Scientist: The target is the S4 RNA-binding domain of tyrosine--tRNA ligase from Mesoplasma florum: TSAIDAIVNVNAASSKREAREFINAKAISFNDVAVQDENMLLSEIKTIKNNKIIVKKGKKKYYLLEIK

The starting nanobody, numbered sequentially along its chain, is: EVQLLESGGGLVQPGGSLRLSCAASGFTSDDYFESWVRQAPGKGPEWVSGIFVDDGITYYARSVKGRFTISRDNSKNTLYLQMNSLRAEDTAVYYCARGRARHMELHDLNYYDYRGQGTLVTVSS

The predicted pose of the binder on its target:
């Protein structure tokens, strides 16, 4: 599962194109770590607990993401 | 039936401290995520902090990290928010909320299974 797919699945972006734009603008963090690469996979995240990630979009938007 | 009741709000000067409590009646599931969400007058709700019930791992919004501490007393089924170094912009009604840990926008109280009625915190000189 890619970072792009995750961002769309949690409704932080409305499309894969929008998700790429947010990542390229450095507006996305997973568990307080900025997403630098639009090709990032969720399997690369070492801080995952209980298959959950806190997604930050911009300054104030936060989302809970469940990984199956 | 689960009910949540917040307490501990009040008037405090900038730089001061308050401790909010959220007493829950009913059972707690290991699958719950519990949050504090605040709403300032005339503004939309803002997620503040959350804790996973099963392992106690905590998360904070950037605006409060380092100043606020979320915690739980499992024996009392009570969620706490210790607020230090308070600022005028922390003025808001603070809600506790509890829900299953699933995909959600964390500020939207409608995504949680349960929420309290809120407690007012005013930070003013």

Colleague: Every structure and effect on binding here comes from computation, not measurement.

Scientist: What happens with R102Y, M104W and E105W in the binder's CDR3?

Colleague: Together they are expected to hurt. In the starting design, binder Met104 lies against target Leu64 and shares a backbone hydrogen bond with it, while binder Glu105 rests on target Tyr63. Binder Arg102 only grazes the surface. Three aromatic rings may crowd this stretch, but the model cannot place the variant reliably, so that is a guess.

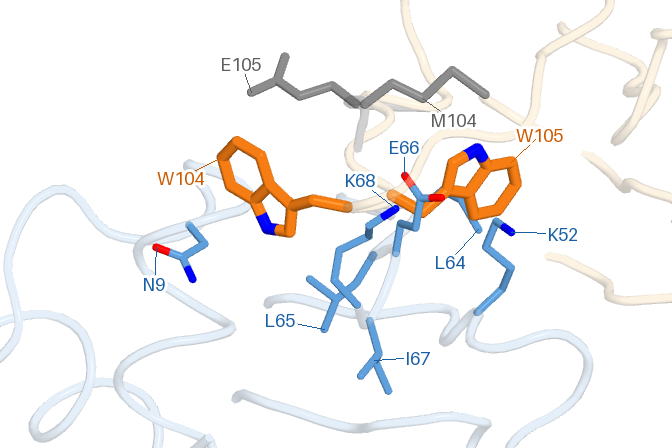
E105W and M104W are laid onto the earlier pose near target Leu64, Leu65 and Glu66, with old side chains gray, new ones orange and target residues blue. Here and below, any dashes link polar atoms that lie close in one sampled model; the text goes by what most predictions agree on, which may be fewer bonds.

Scientist: How about A101V, H103N and M104G in the same loop?

Colleague: By the model, that design is less likely to bind than the start. It replaces binder His103, which touches target Val10, Leu65 and Glu66 and hydrogen-bonds to the Glu66 backbone. It also enlarges the binder's peripheral Ala101 and removes the Met104 side chain. With no dependable pose, no single edit can be blamed.

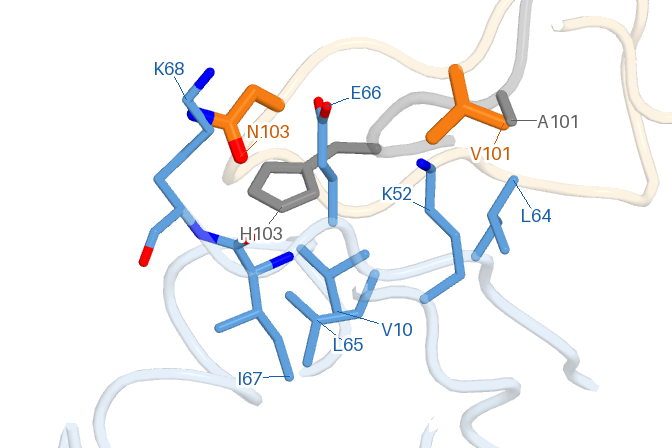
H103N and A101V are overlaid on the earlier pose, near target Val10, Lys52 and Glu66.

Scientist: And H103T alone?

Colleague: That is expected to help, and it becomes the baseline. Threonine keeps the contacts with target Val10 and Leu65 and the hydrogen bond to the Glu66 backbone, though it no longer packs against Glu66. Its methyl and hydroxyl groups may suit a spot that is both nonpolar and open to hydrogen bonding. The gain comes despite binder Asp54 losing its hydrogen bond to target Asn50, and binder Leu106 leaving target Ile54.

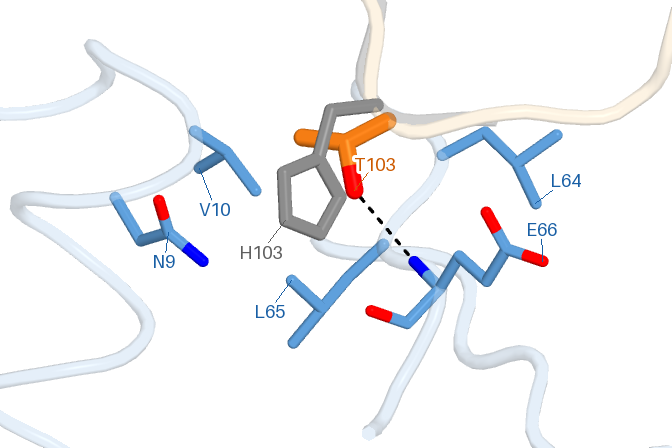
H103T is shown beside target Val10, Leu65 and Glu66.

Scientist: What if I57S, in CDR2, is added with M104G?

Colleague: The model finds this design far more likely to bind, so both edits join the baseline. Binder Gly104 gives up packing against target Leu64 but keeps their backbone hydrogen bond. Binder Ser57 only brushes target Lys49, where isoleucine had leaned on it. That lysine now meets binder Phe52 and Asp55 and forms a salt bridge with binder Asp54. Serine may make room for this charge pairing, and glycine may ease the backbone fit, but their shares cannot be separated.

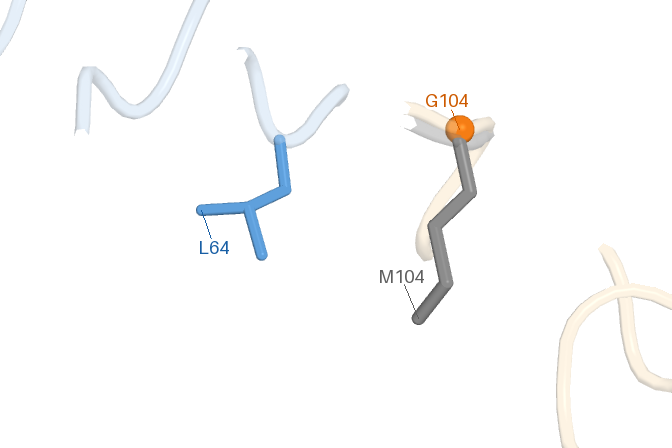
M104G is shown next to target Leu64.

Scientist: What does F52I do in CDR2?

Colleague: It is expected to hurt. The binder's phenylalanine lies against target Lys49 and Lys52, whereas isoleucine touches Asn50 and Lys52. Binder Asp54 and Asp55 both lose salt bridges to target Lys49. Lysine has a long hydrocarbon stem, and the ring may hold that stem so the charged tip faces the aspartates.

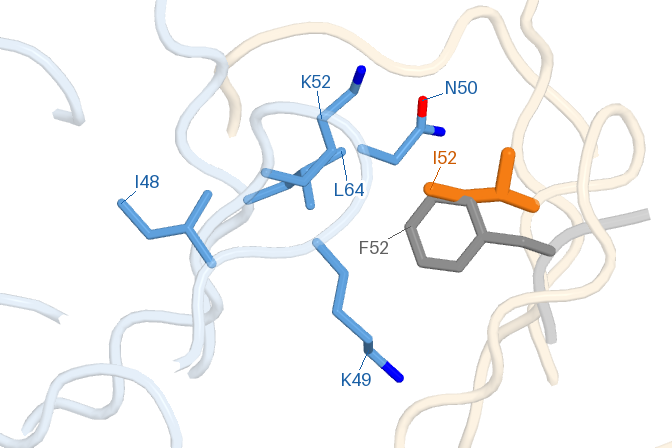
F52I appears among target Lys49, Asn50 and Lys52.

Scientist: Suppose the edits are F52Y, S57L and G104Y.

Colleague: Binding becomes much less likely, by the model. Binder Tyr104 retains the backbone bond to target Leu64. In CDR2, however, Tyr52 touches target Lys52 but not Lys49, Leu57 presses on target Lys49 and Asn50, and both aspartate bridges disappear. This fits the idea that bulk at binder position 57 disturbs the charge pairing, though either tyrosine could contribute.

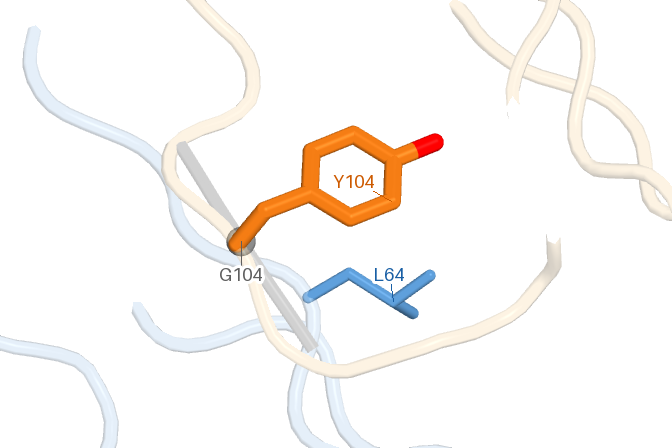
G104Y is drawn with target Leu64.

Scientist: What about R102P with G104A?

Colleague: The pair is expected to hurt badly, and the contacts don't explain why. Binder Pro102 skims target Leu64 and Glu66 as arginine does, and binder Ala104 keeps the backbone bond to Leu64. Both edits restrict the backbone angles available, so they may strain the loop.

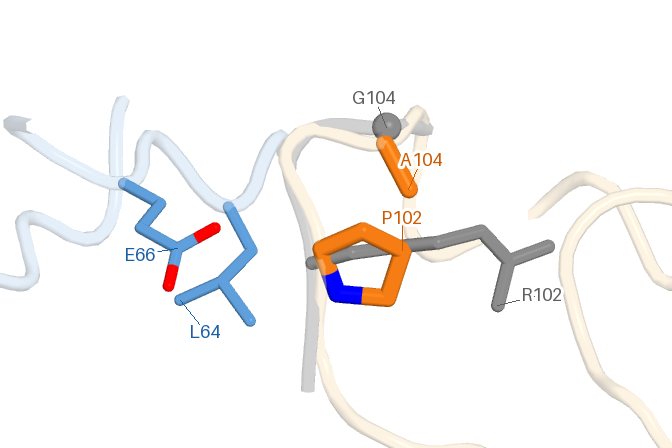
G104A and R102P are shown near target Leu64 and Glu66.

Scientist: How does a design with F52D, S57E and G104E fare?

Colleague: It is far less likely to bind, by the model, and its position on the target is uncertain. It removes the ring that meets target Lys49 and Lys52, and puts a charge opposite the nonpolar target Leu64. Acids might seem natural partners for those lysines, but with binder Asp54 and Asp55 already nearby, they may repel each other.

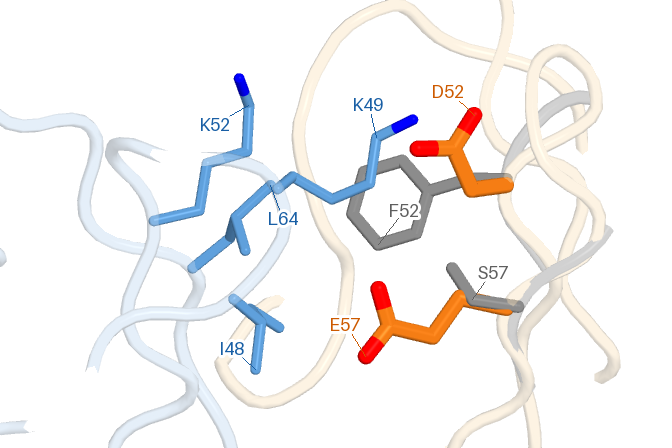
F52D and S57E are superimposed on the earlier pose, near target Ile48, Lys49 and Lys52.

Scientist: And R102K by itself?

Colleague: Predicted binding is essentially unchanged, and the baseline keeps arginine. Both side chains are long and positive, and both make only glancing contact with target Leu64 and Glu66.

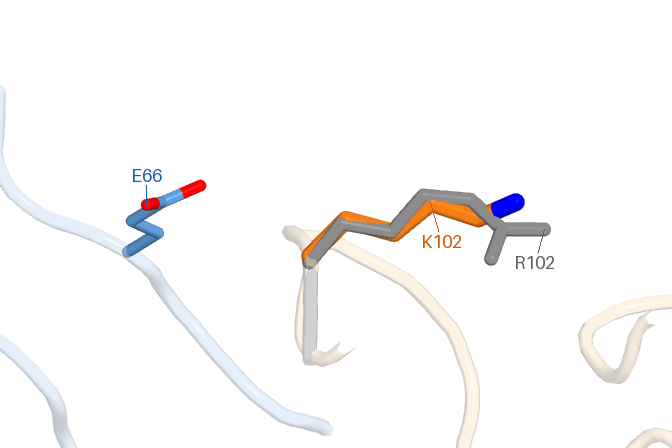
R102K is shown beside target Glu66.

Scientist: What comes of T103I and E105W?

Colleague: They are expected to hurt a great deal. Binder Ile103 touches target Asn9 as well as Val10 and Leu65, but it has no hydroxyl, and the hydrogen bond to the target's Glu66 backbone is gone. Binder Trp105 stays on target Tyr63, reaches Asn11 and hydrogen-bonds to the Val10 backbone. Elsewhere, packing on target Ile54 increases, while binder Asp55 loses its salt bridge. The lost polar interactions may outweigh all the added contact.

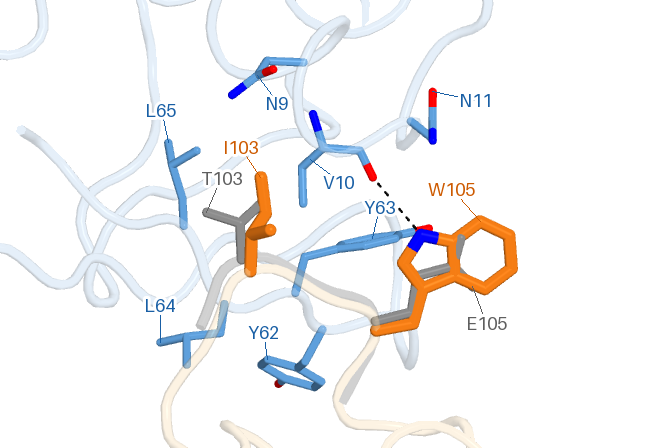
T103I and E105W appear with target Asn9, Val10, Asn11, Tyr63 and Leu65.

Scientist: Take T103H, L106W and H107I together.

Colleague: By the model, that design is much less likely to bind. In the baseline, binder Leu106 and His107 both hydrogen-bond to the backbone of target Tyr62. Here the pose shifts: binder Trp106 bonds to the backbone of target Asn9, binder Ile107 pairs with target Leu64, and binder His103 hardly reaches the target. The Asp54 bridge from the binder to target Lys49 also breaks. CDR3 seems to slide along the target strand into a poorer alignment.

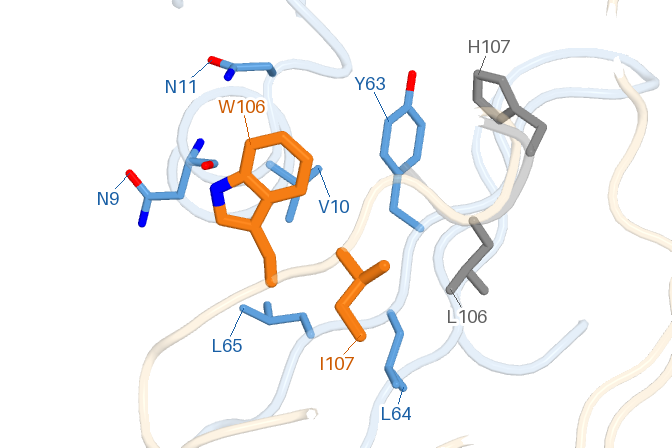
L106W and H107I are shown near target Asn9, Val10, Tyr63 and Leu64, with the old binder laid onto the new pose.

Scientist: Back in CDR2, what does F52V do?

Colleague: Valine is expected to hurt. It gives up phenylalanine's packing against target Lys49 and Lys52 and merely brushes Asn50. As with isoleucine, both binder aspartates lose their bridges to Lys49, suggesting that a branched aliphatic side chain cannot stand in for the ring.

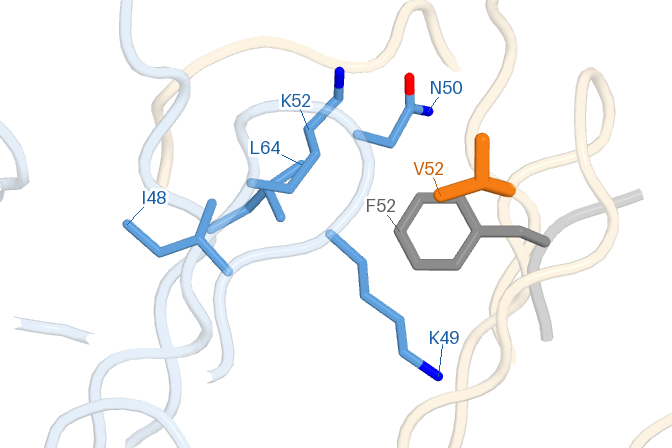
F52V is drawn among target Lys49, Asn50 and Lys52.

Scientist: What about E105P, L106W and H107W?

Colleague: This design is more likely to bind, by the model, and all three edits enter the baseline. Binder Pro105 rests on target Tyr63 as glutamate did. Binder Trp106 keeps the backbone bond to target Tyr62 and the packing on Tyr62 and Leu64, while trading Tyr63 for Ile54. Binder Trp107 lies on target Lys61 and Tyr63, without histidine's hydrogen bond. Proline may steady the loop while the larger rings cover nonpolar surface. L106W also appears in the design whose pose shifts, so its effect may depend on its neighbours.

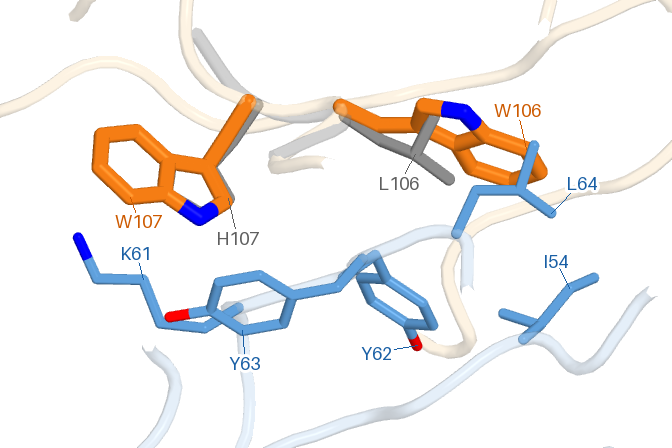
L106W and H107W are shown with target Ile54, Lys61, Tyr62, Tyr63 and Leu64.

Scientist: And F52I combined with Y59S?

Colleague: Those edits are expected to hurt severely. Binder Tyr59 covers target Ile48 and Ile54, whereas serine scarcely reaches Ile54. Binder Ile52 retains target Lys52 but loses Lys49. Both aspartate bridges go, as does one between binder Arg62 and target Asp32, though binder Asp55 gains a hydrogen bond to target Asn50. F52I alone costs less on the earlier baseline, so losing the tyrosine probably adds to the damage.

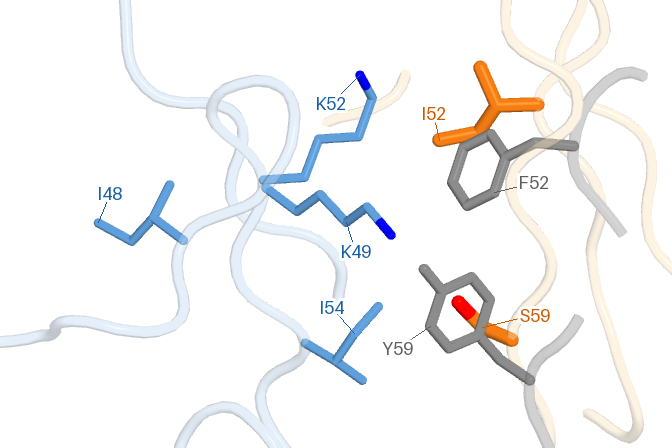
F52I and Y59S appear beside target Ile48, Lys49, Lys52 and Ile54.

Scientist: How do R102Y and Y111P fare in CDR3?

Colleague: They make binding far less likely, by the model. Binder Arg102 and Tyr111 only skim the target around Leu64, and the variant has no trustworthy pose, so contacts offer no explanation. Proline at 111 might distort the loop itself.

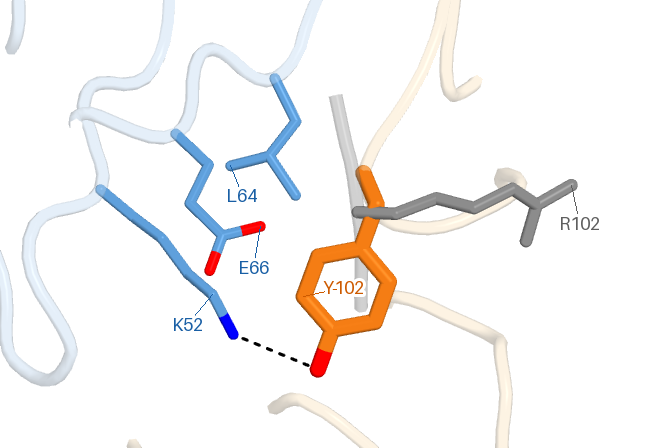
R102Y is shown near target Lys52, Leu64 and Glu66.

Scientist: What happens with A101V and R102L?

Colleague: The design is about as likely to bind, by the model, so the baseline stands. Binder Val101 settles against target Lys52, which alanine only grazes, with no evident benefit. Binder Leu102, like arginine, stays at the fringe of target Leu64 and Glu66.

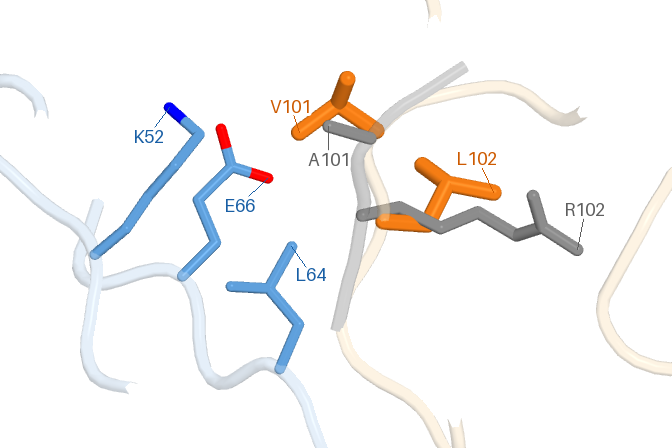
A101V and R102L are drawn with target Lys52, Leu64 and Glu66.

Scientist: Which design comes out best overall?

Colleague: The one carrying I57S, H103T, M104G, E105P, L106W and H107W. Its interface is confidently predicted, and by the model it is far more likely to bind than the start. Its sequence is: EVQLLESGGGLVQPGGSLRLSCAASGFTSDDYFESWVRQAPGKGPEWVSGIFVDDGSTYYARSVKGRFTISRDNSKNTLYLQMNSLRAEDTAVYYCARGRARTGPWWDLNYYDYRGQGTLVTVSS

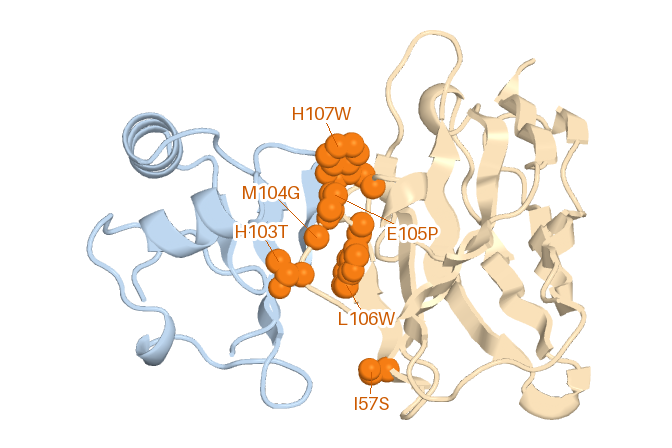
The whole complex shows the target in pale blue and the binder in pale orange, with side chains that differ from the start as orange spheres.

Scientist: So what does this target want from a binder?

Colleague: The predictions favor a CDR3 that pairs backbone to backbone with the target strand, binder 104 with target Leu64 and binder 106 with target Tyr62. Threonine suits binder 103, meeting target Val10 and Leu65 while bonding to the Glu66 backbone. Glycine at 104, proline at 105 and tryptophans at 106 and 107 are favored too, though only as parts of combined edits.

In CDR2, they favor Phe52 against target Lys49 and Lys52, with binder Asp54 and Asp55 pairing with Lys49, probably helped by a small residue at 57. Binder Tyr59 covers target Ile48 and Ile54. From the framework, Trp47 and Ala61 meet target Tyr62, and Arg62 pairs with target Asp32.

The predictions argue against aliphatic replacements for binder Phe52, and against combinations that enlarge 104, remove Thr103 or Tyr59, crowd CDR2 with acids, or put proline at 102 or 111. Extra packing appears to be a poor trade when the Lys49 salt bridges or the strand alignment are lost.